User: The target is the CRISPR-associated endoribonuclease Cas2 from Chloroflexota.

Target sequence: MRCLLIYDIPNDRARQKIADACLDYGLQRIQYSAFSGNLSRTHQRELMTEVKRRLGKNAGNIQLFTFPDDIWNARRVINQGESHE

Starting nanobody, numbered sequentially along the chain: QVQLQESGGGLVQAGGSLRLSCAASGSIPDIDTMGWYRQAPGKEREFVAAIIGDFITVYADSVKGRFTISRDNAKNTVYLQMNSLKPEDTAVYYCAVYESDDPDSEYWGQGTQVTVSS

Reply: Every structure and outcome here reflects how a prediction model sees the interface, and none is a laboratory measurement.

User: What does Y98→I in the binder's CDR3 do?

Reply: The mutant is less likely to bind, by the model. Binder Y98 rests against target P68, and with isoleucine there the nanobody cannot be placed reliably. A flat aromatic ring often fits well against proline, so a smaller, branched side chain may be a poor replacement.

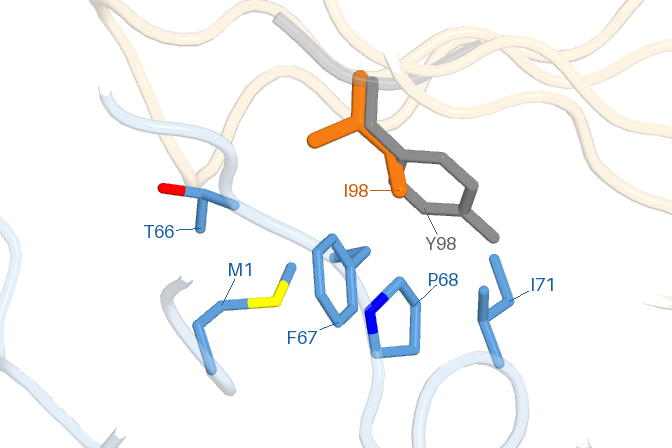
Y98→I, with the old side chain in gray, the new one in orange, and target M1, T66, F67, P68 and I71 in blue. The close-ups each come from a single predicted structure, whose polar contacts are dashed; the text follows the consensus of the predictions, so the two can differ.

User: What about I52→F, V58→Y and Y59→F in CDR2?

Reply: Together they are a predicted loss. In the parent sequence, I52 nestles against target F65, F67 and I71, V58 meets target I71 and A74, and Y59 grazes target A74. The mutant has no dependable pose. Larger rings may crowd this hydrophobic patch, though no single substitution can be blamed.

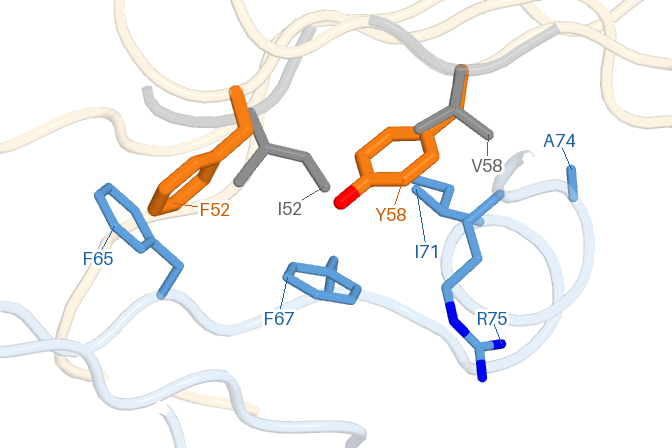
I52→F and V58→Y, laid onto the earlier design's pose, with target F65, F67, I71, A74 and R75.

User: And V58→W alone?

Reply: This is a poorer predicted binder. The small valine fits against target I71 and A74, whereas tryptophan leaves the docking uncertain. The likely reading is that this spot beside the target helix favors a compact side chain.

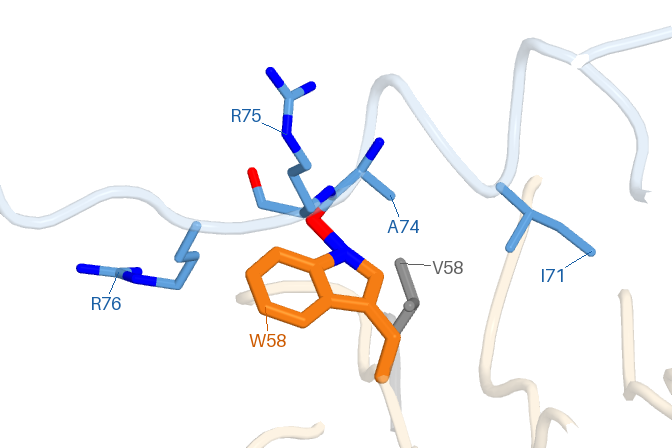
V58→W beside target I71, A74, R75 and R76.

User: How does I31→N in CDR1 fare?

Reply: It is a predicted gain and joins the parent sequence. Binder I31 has no consistent partner, but N31 lies against target F65. Binder D32 gives up its own contact with that ring, while binder S100 gains a hydrogen bond to the backbone of target T66. The polar asparagine may let the loops settle differently along the target strand.

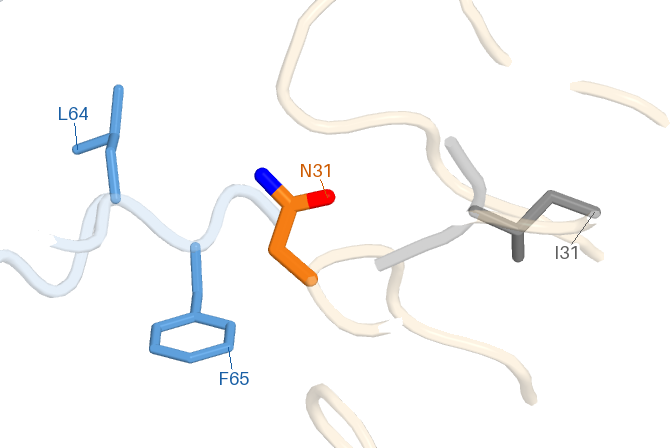
I31→N near target L64 and F65, with the old binder laid onto the new pose.

User: What happens with G53→I, V58→I and Y59→Q in CDR2?

Reply: The model finds this mutant much less likely to bind. Beforehand, binder G53 and Y59 only skim target F65 and A74, respectively, and binder V58 sits against target A74 and R75. Afterward there is no trustworthy arrangement to inspect. Added bulk or lost glycine flexibility could be responsible.

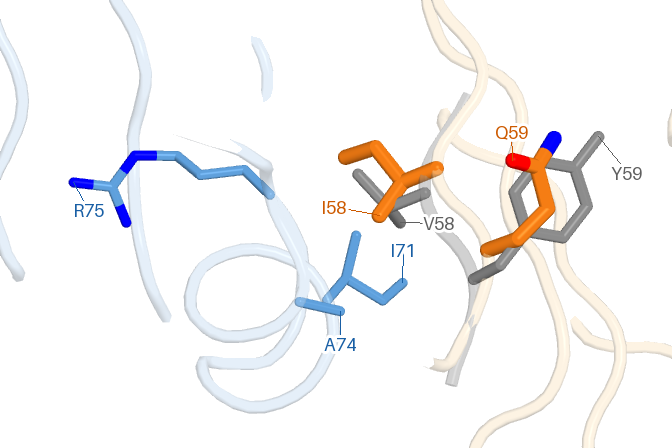
V58→I and Y59→Q with target I71, A74 and R75.

User: What about Y59→D by itself?

Reply: It is computed to be favorable and is carried forward. Where the tyrosine merely brushes target A74, aspartate forms a salt bridge with R76 in a target loop. Binder P103 also picks up target Q44. Trading a marginal contact for a pair of opposite charges plausibly explains the gain.

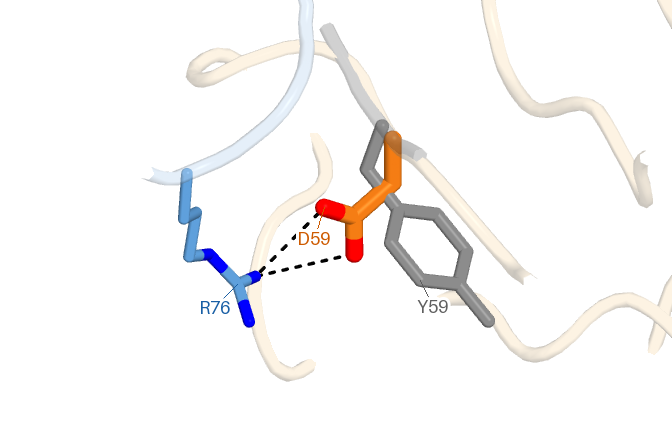
Y59→D beside target R76.

User: How do I52→F in CDR2 and D104→S in CDR3 work together?

Reply: They produce a large predicted loss. In the parent sequence, I52 contacts target F65, F67 and I71, while D104 hardly reaches target R41. The mutant cannot be docked with confidence. Both mutants carrying F52 have now lost, which suggests the ring fits poorly, although neither isolates it.

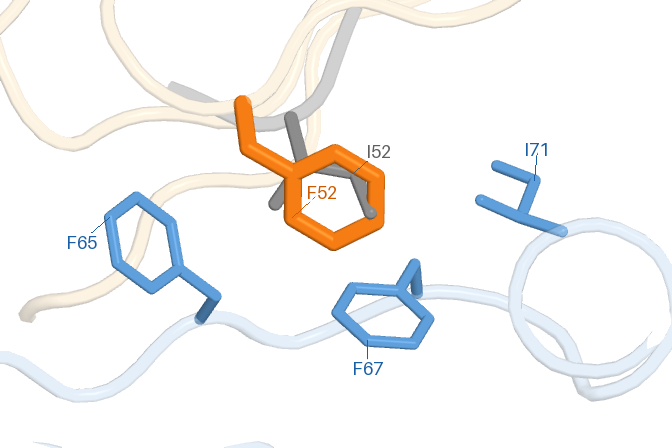
I52→F with target F65, F67 and I71.

User: And I52→M and F55→L in CDR2, with Y98→F in CDR3?

Reply: That combination is computed to be unfavorable. Binder M52 keeps target F65 and F67 but misses I71, and binder L55 loses the hold that phenylalanine has on target F65. Binder F98 retains target P68 and I71 but not M1. Binder S100 also lets go of target F65 and T66. Thinner coverage of the hydrophobic patch seems to outweigh a new salt bridge from binder D61 to target R76.

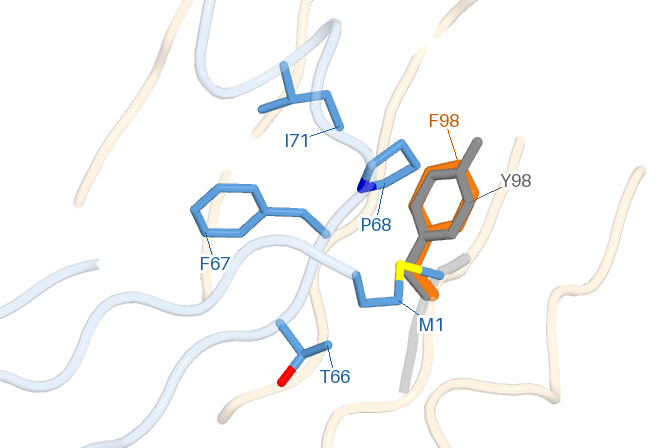
Y98→F among target M1, T66, F67, P68 and I71.

User: What do S100→V and D101→E do in CDR3?

Reply: They make a better predicted binder, and both enter the parent sequence. Serine touches target F65 and hydrogen bonds to the T66 backbone, whereas valine lies against target L64 and F65, a nonpolar surface that should suit it. Binder D101 only grazes target R45, and E101 has no steady partner.

Elsewhere, binder E99 gains a backbone hydrogen bond to target R41, binder Y98 exchanges target M1 for F67, and binder P103 leaves target R41 and Q44. The contacts point toward valine, but the two substitutions are not separated.

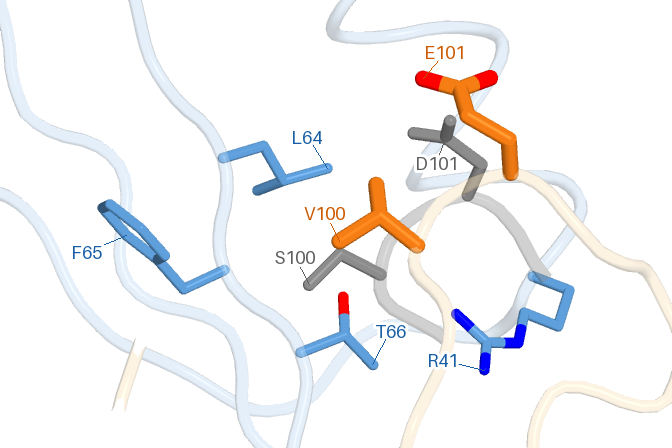
S100→V and D101→E with target R41, L64, F65 and T66.

User: What about Y98→F, E99→L and D102→G, all in CDR3?

Reply: By the model, this mutant is more likely to bind, so it becomes the parent sequence. Binder F98 keeps target F67, P68 and I71 and adds M1. Binder L99 loses glutamate's backbone hydrogen bond to target R41, while G102 makes one where aspartate had only faint contact. Binder F47 and F55 gain target D70 and I6, respectively, and binder I52 slips off target I71. Glycine may help the loop turn toward the arginine, but the credit belongs to the set.

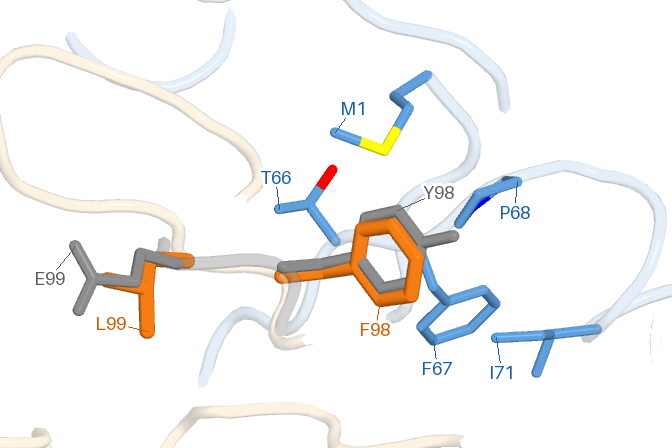
Y98→F and E99→L with target M1, T66, F67, P68 and I71.

User: How does F98→M compare with that?

Reply: It is a much poorer predicted binder. Methionine still reaches target M1, F67 and P68 but loses I71, which binder I52 regains. Binder F47 also parts from target D70, and binder V100 from target F65. Together with the isoleucine result, this suggests that position 98 needs the shape of an aromatic ring as well as hydrophobicity.

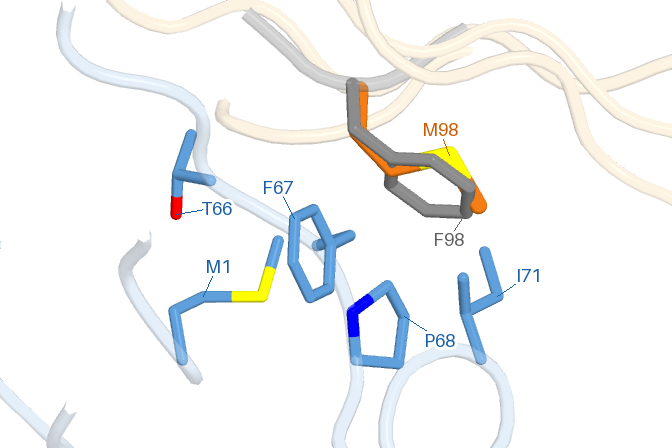
F98→M among target M1, T66, F67, P68 and I71.

User: What of I56→Y and V58→Y in CDR2, plus V100→I in CDR3?

Reply: The predicted loss is large. Yet each new side chain touches more: binder Y56 settles on target L4, which isoleucine only skims, binder Y58 adds target I71, and binder I100 adds target Q44 and a backbone hydrogen bond to R41. Meanwhile, binder N31 loses a hydrogen bond to the target L64 backbone, and binder D61 loses its salt bridge with target R76. The extra bulk may shift the nanobody away from these polar contacts.

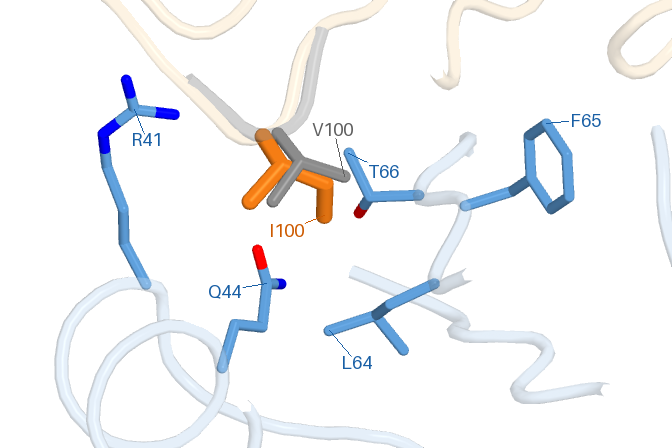
V100→I with target R41, Q44, L64, F65 and T66.

User: And histidine at two of those positions, V58→H and V100→H?

Reply: This pair is computed to be strongly unfavorable. Binder H58 adds target I71 to A74 and R75. Binder H100 keeps target L64 but leaves F65 and T66 for R41, Q44 and R45, forming hydrogen bonds to R41 and Q44. Those bonds may be poor compensation for putting larger, polar rings where valines cover nonpolar surface.

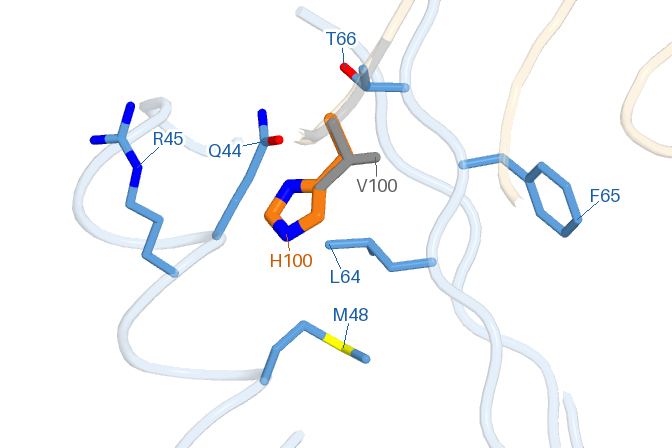
V100→H with target Q44, R45, M48, L64, F65 and T66.

User: What does P29→F in CDR1 do?

Reply: It gives a predicted gain and is kept. Neither residue makes lasting contact with the target, so direct contacts do not explain the result. Elsewhere, binder I52 recovers target I71 and binder E101 gains a backbone hydrogen bond to target R41, while binder F47 and F55 lose target D70 and I6. An indirect effect on loop shape is possible.

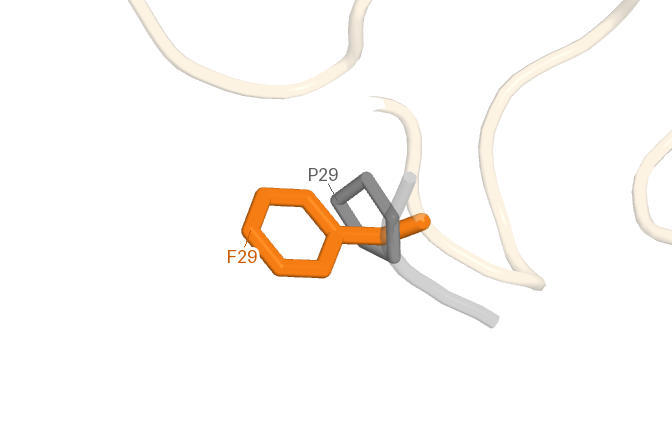
P29→F, with no target residue close enough to be drawn.

User: How about G53→M and F55→E in CDR2, with S105→R in CDR3?

Reply: The mutant is far less likely to bind, by the model. Binder M53 leans on target F65, which glycine scarcely reaches, but binder E55 loses that ring. Binder S105 rests against target R41; arginine adds target M1 and a hydrogen bond to Q44, but brings its positive charge close to R41.

Binder L99 and V100 lose the backbone hydrogen bonds they make to target R41 in the parent sequence, although new ones link binder L99 to target T66 and binder P103 to target R41. Charge repulsion and lost aromatic packing are both plausible causes.

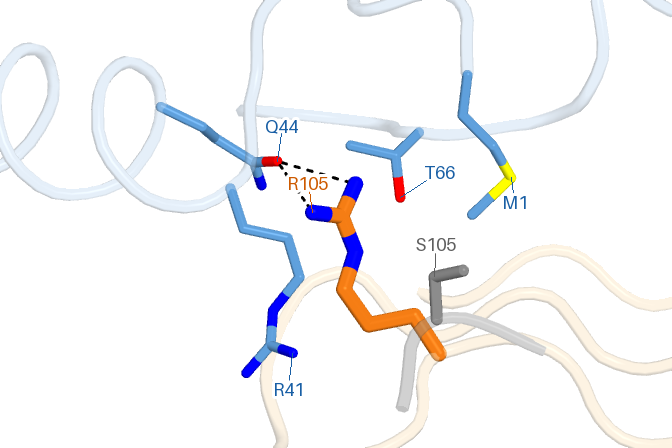
S105→R with target M1, R41, Q44 and T66.

User: What happens with G53→E and D59→N in CDR2, and G102→Q in CDR3?

Reply: A large predicted loss follows. In the parent sequence, G53 lies just at the edge of target F65, D59 holds target R76 by a salt bridge and a backbone hydrogen bond, and G102 makes a backbone hydrogen bond to target R41. No reliable pose emerges for the mutant. Asparagine lacks the charge for that bridge, and replacing the glycines may strain the loops, but these effects cannot be untangled.

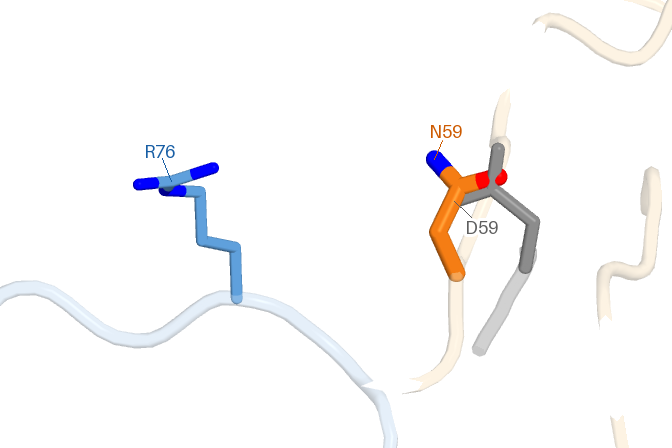
D59→N beside target R76.

User: And S105→G alone?

Reply: Predicted binding is essentially unchanged, and the parent sequence keeps serine. Binder S105 sits against target R41, while glycine only brushes target M1 and R41. The serine side chain therefore seems to contribute little.

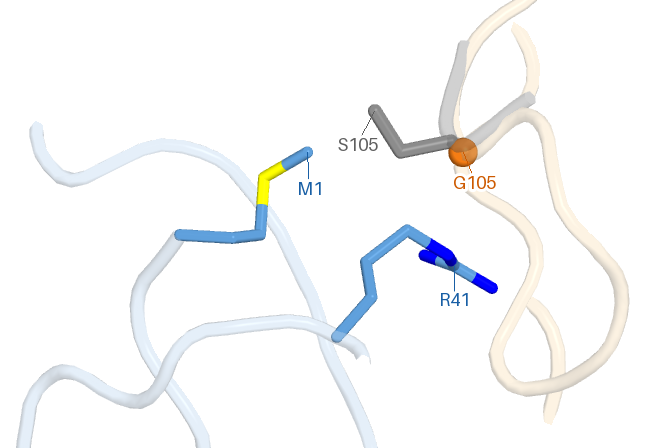
S105→G near target M1 and R41.

User: What about F98→I, L99→A and D104→T in CDR3?

Reply: These make a far poorer predicted binder. Binder I98 keeps target P68 but trades F67 and I71 for M1 and T66, and binder V100 loses target F65. Binder A99 preserves the backbone hydrogen bond to target R41, and binder T104 stays as peripheral as aspartate. Losing the ring is the likeliest cause, given the earlier single substitutions at 98, though the other changes may contribute.

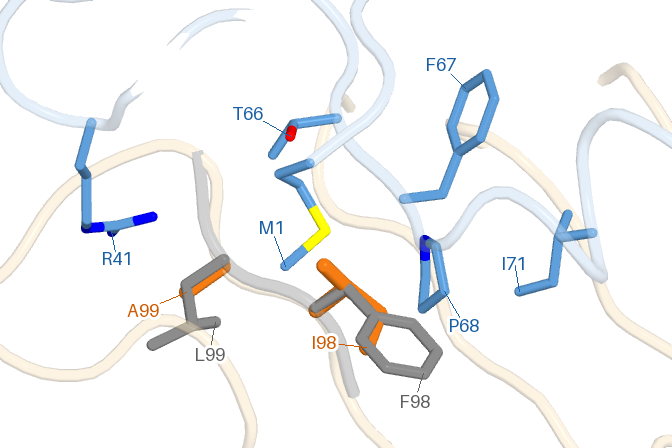
F98→I and L99→A with target M1, R41, T66, F67, P68 and I71.

User: Which design is best overall, and what does this target want from a binder?

Reply: The best carries P29→F, I31→N, Y59→D, Y98→F, E99→L, S100→V, D101→E and D102→G. It is a far better predicted binder than the starting nanobody, with a confidently modelled interface.

Its sequence: QVQLQESGGGLVQAGGSLRLSCAASGSIFDNDTMGWYRQAPGKEREFVAAIIGDFITVDADSVKGRFTISRDNAKNTVYLQMNSLKPEDTAVYYCAVFLVEGPDSEYWGQGTQVTVSS

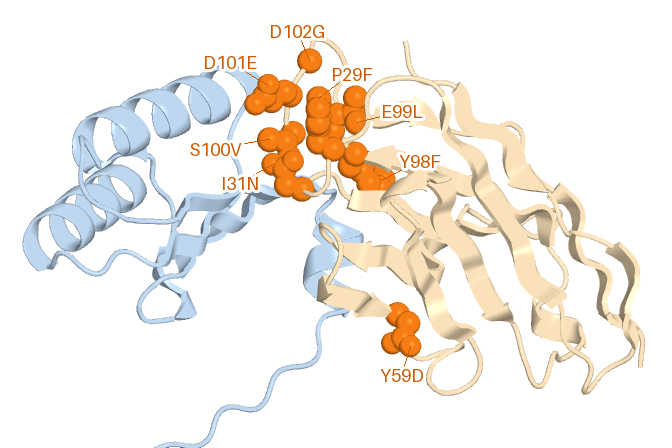
The whole final complex, with the target in pale blue, the binder in pale orange and the side chains that differ from the start as orange spheres.

The predictions favor close hydrophobic coverage of target F65, F67, P68, I71 and A74. On the binder, that means an aromatic ring at 98, apparently best accompanied by isoleucine at 52, phenylalanine at 55 and compact valines at 58 and 100, with T33, F47 and A50 completing the surface.

Polar contacts surround that patch. Target R76 pairs with acidic binder residues at 59 and 61, and target R41 forms backbone hydrogen bonds with binder residues 99 to 102, where glycine at 102 may help. Binder N31 hydrogen bonds to the target L64 backbone, and binder Y37 to target D70. Phenylalanine at binder position 29 is also favored, seemingly indirectly.

The predictions argue against nonaromatic replacements at binder position 98 and tryptophan at 58. Less certainly, because the evidence comes from combined substitutions, they disfavor added bulk at 52 and 53, anything larger than valine at 58 or 100, removal of the ring at 55 or the charge at 59, and a positive side chain beside target R41.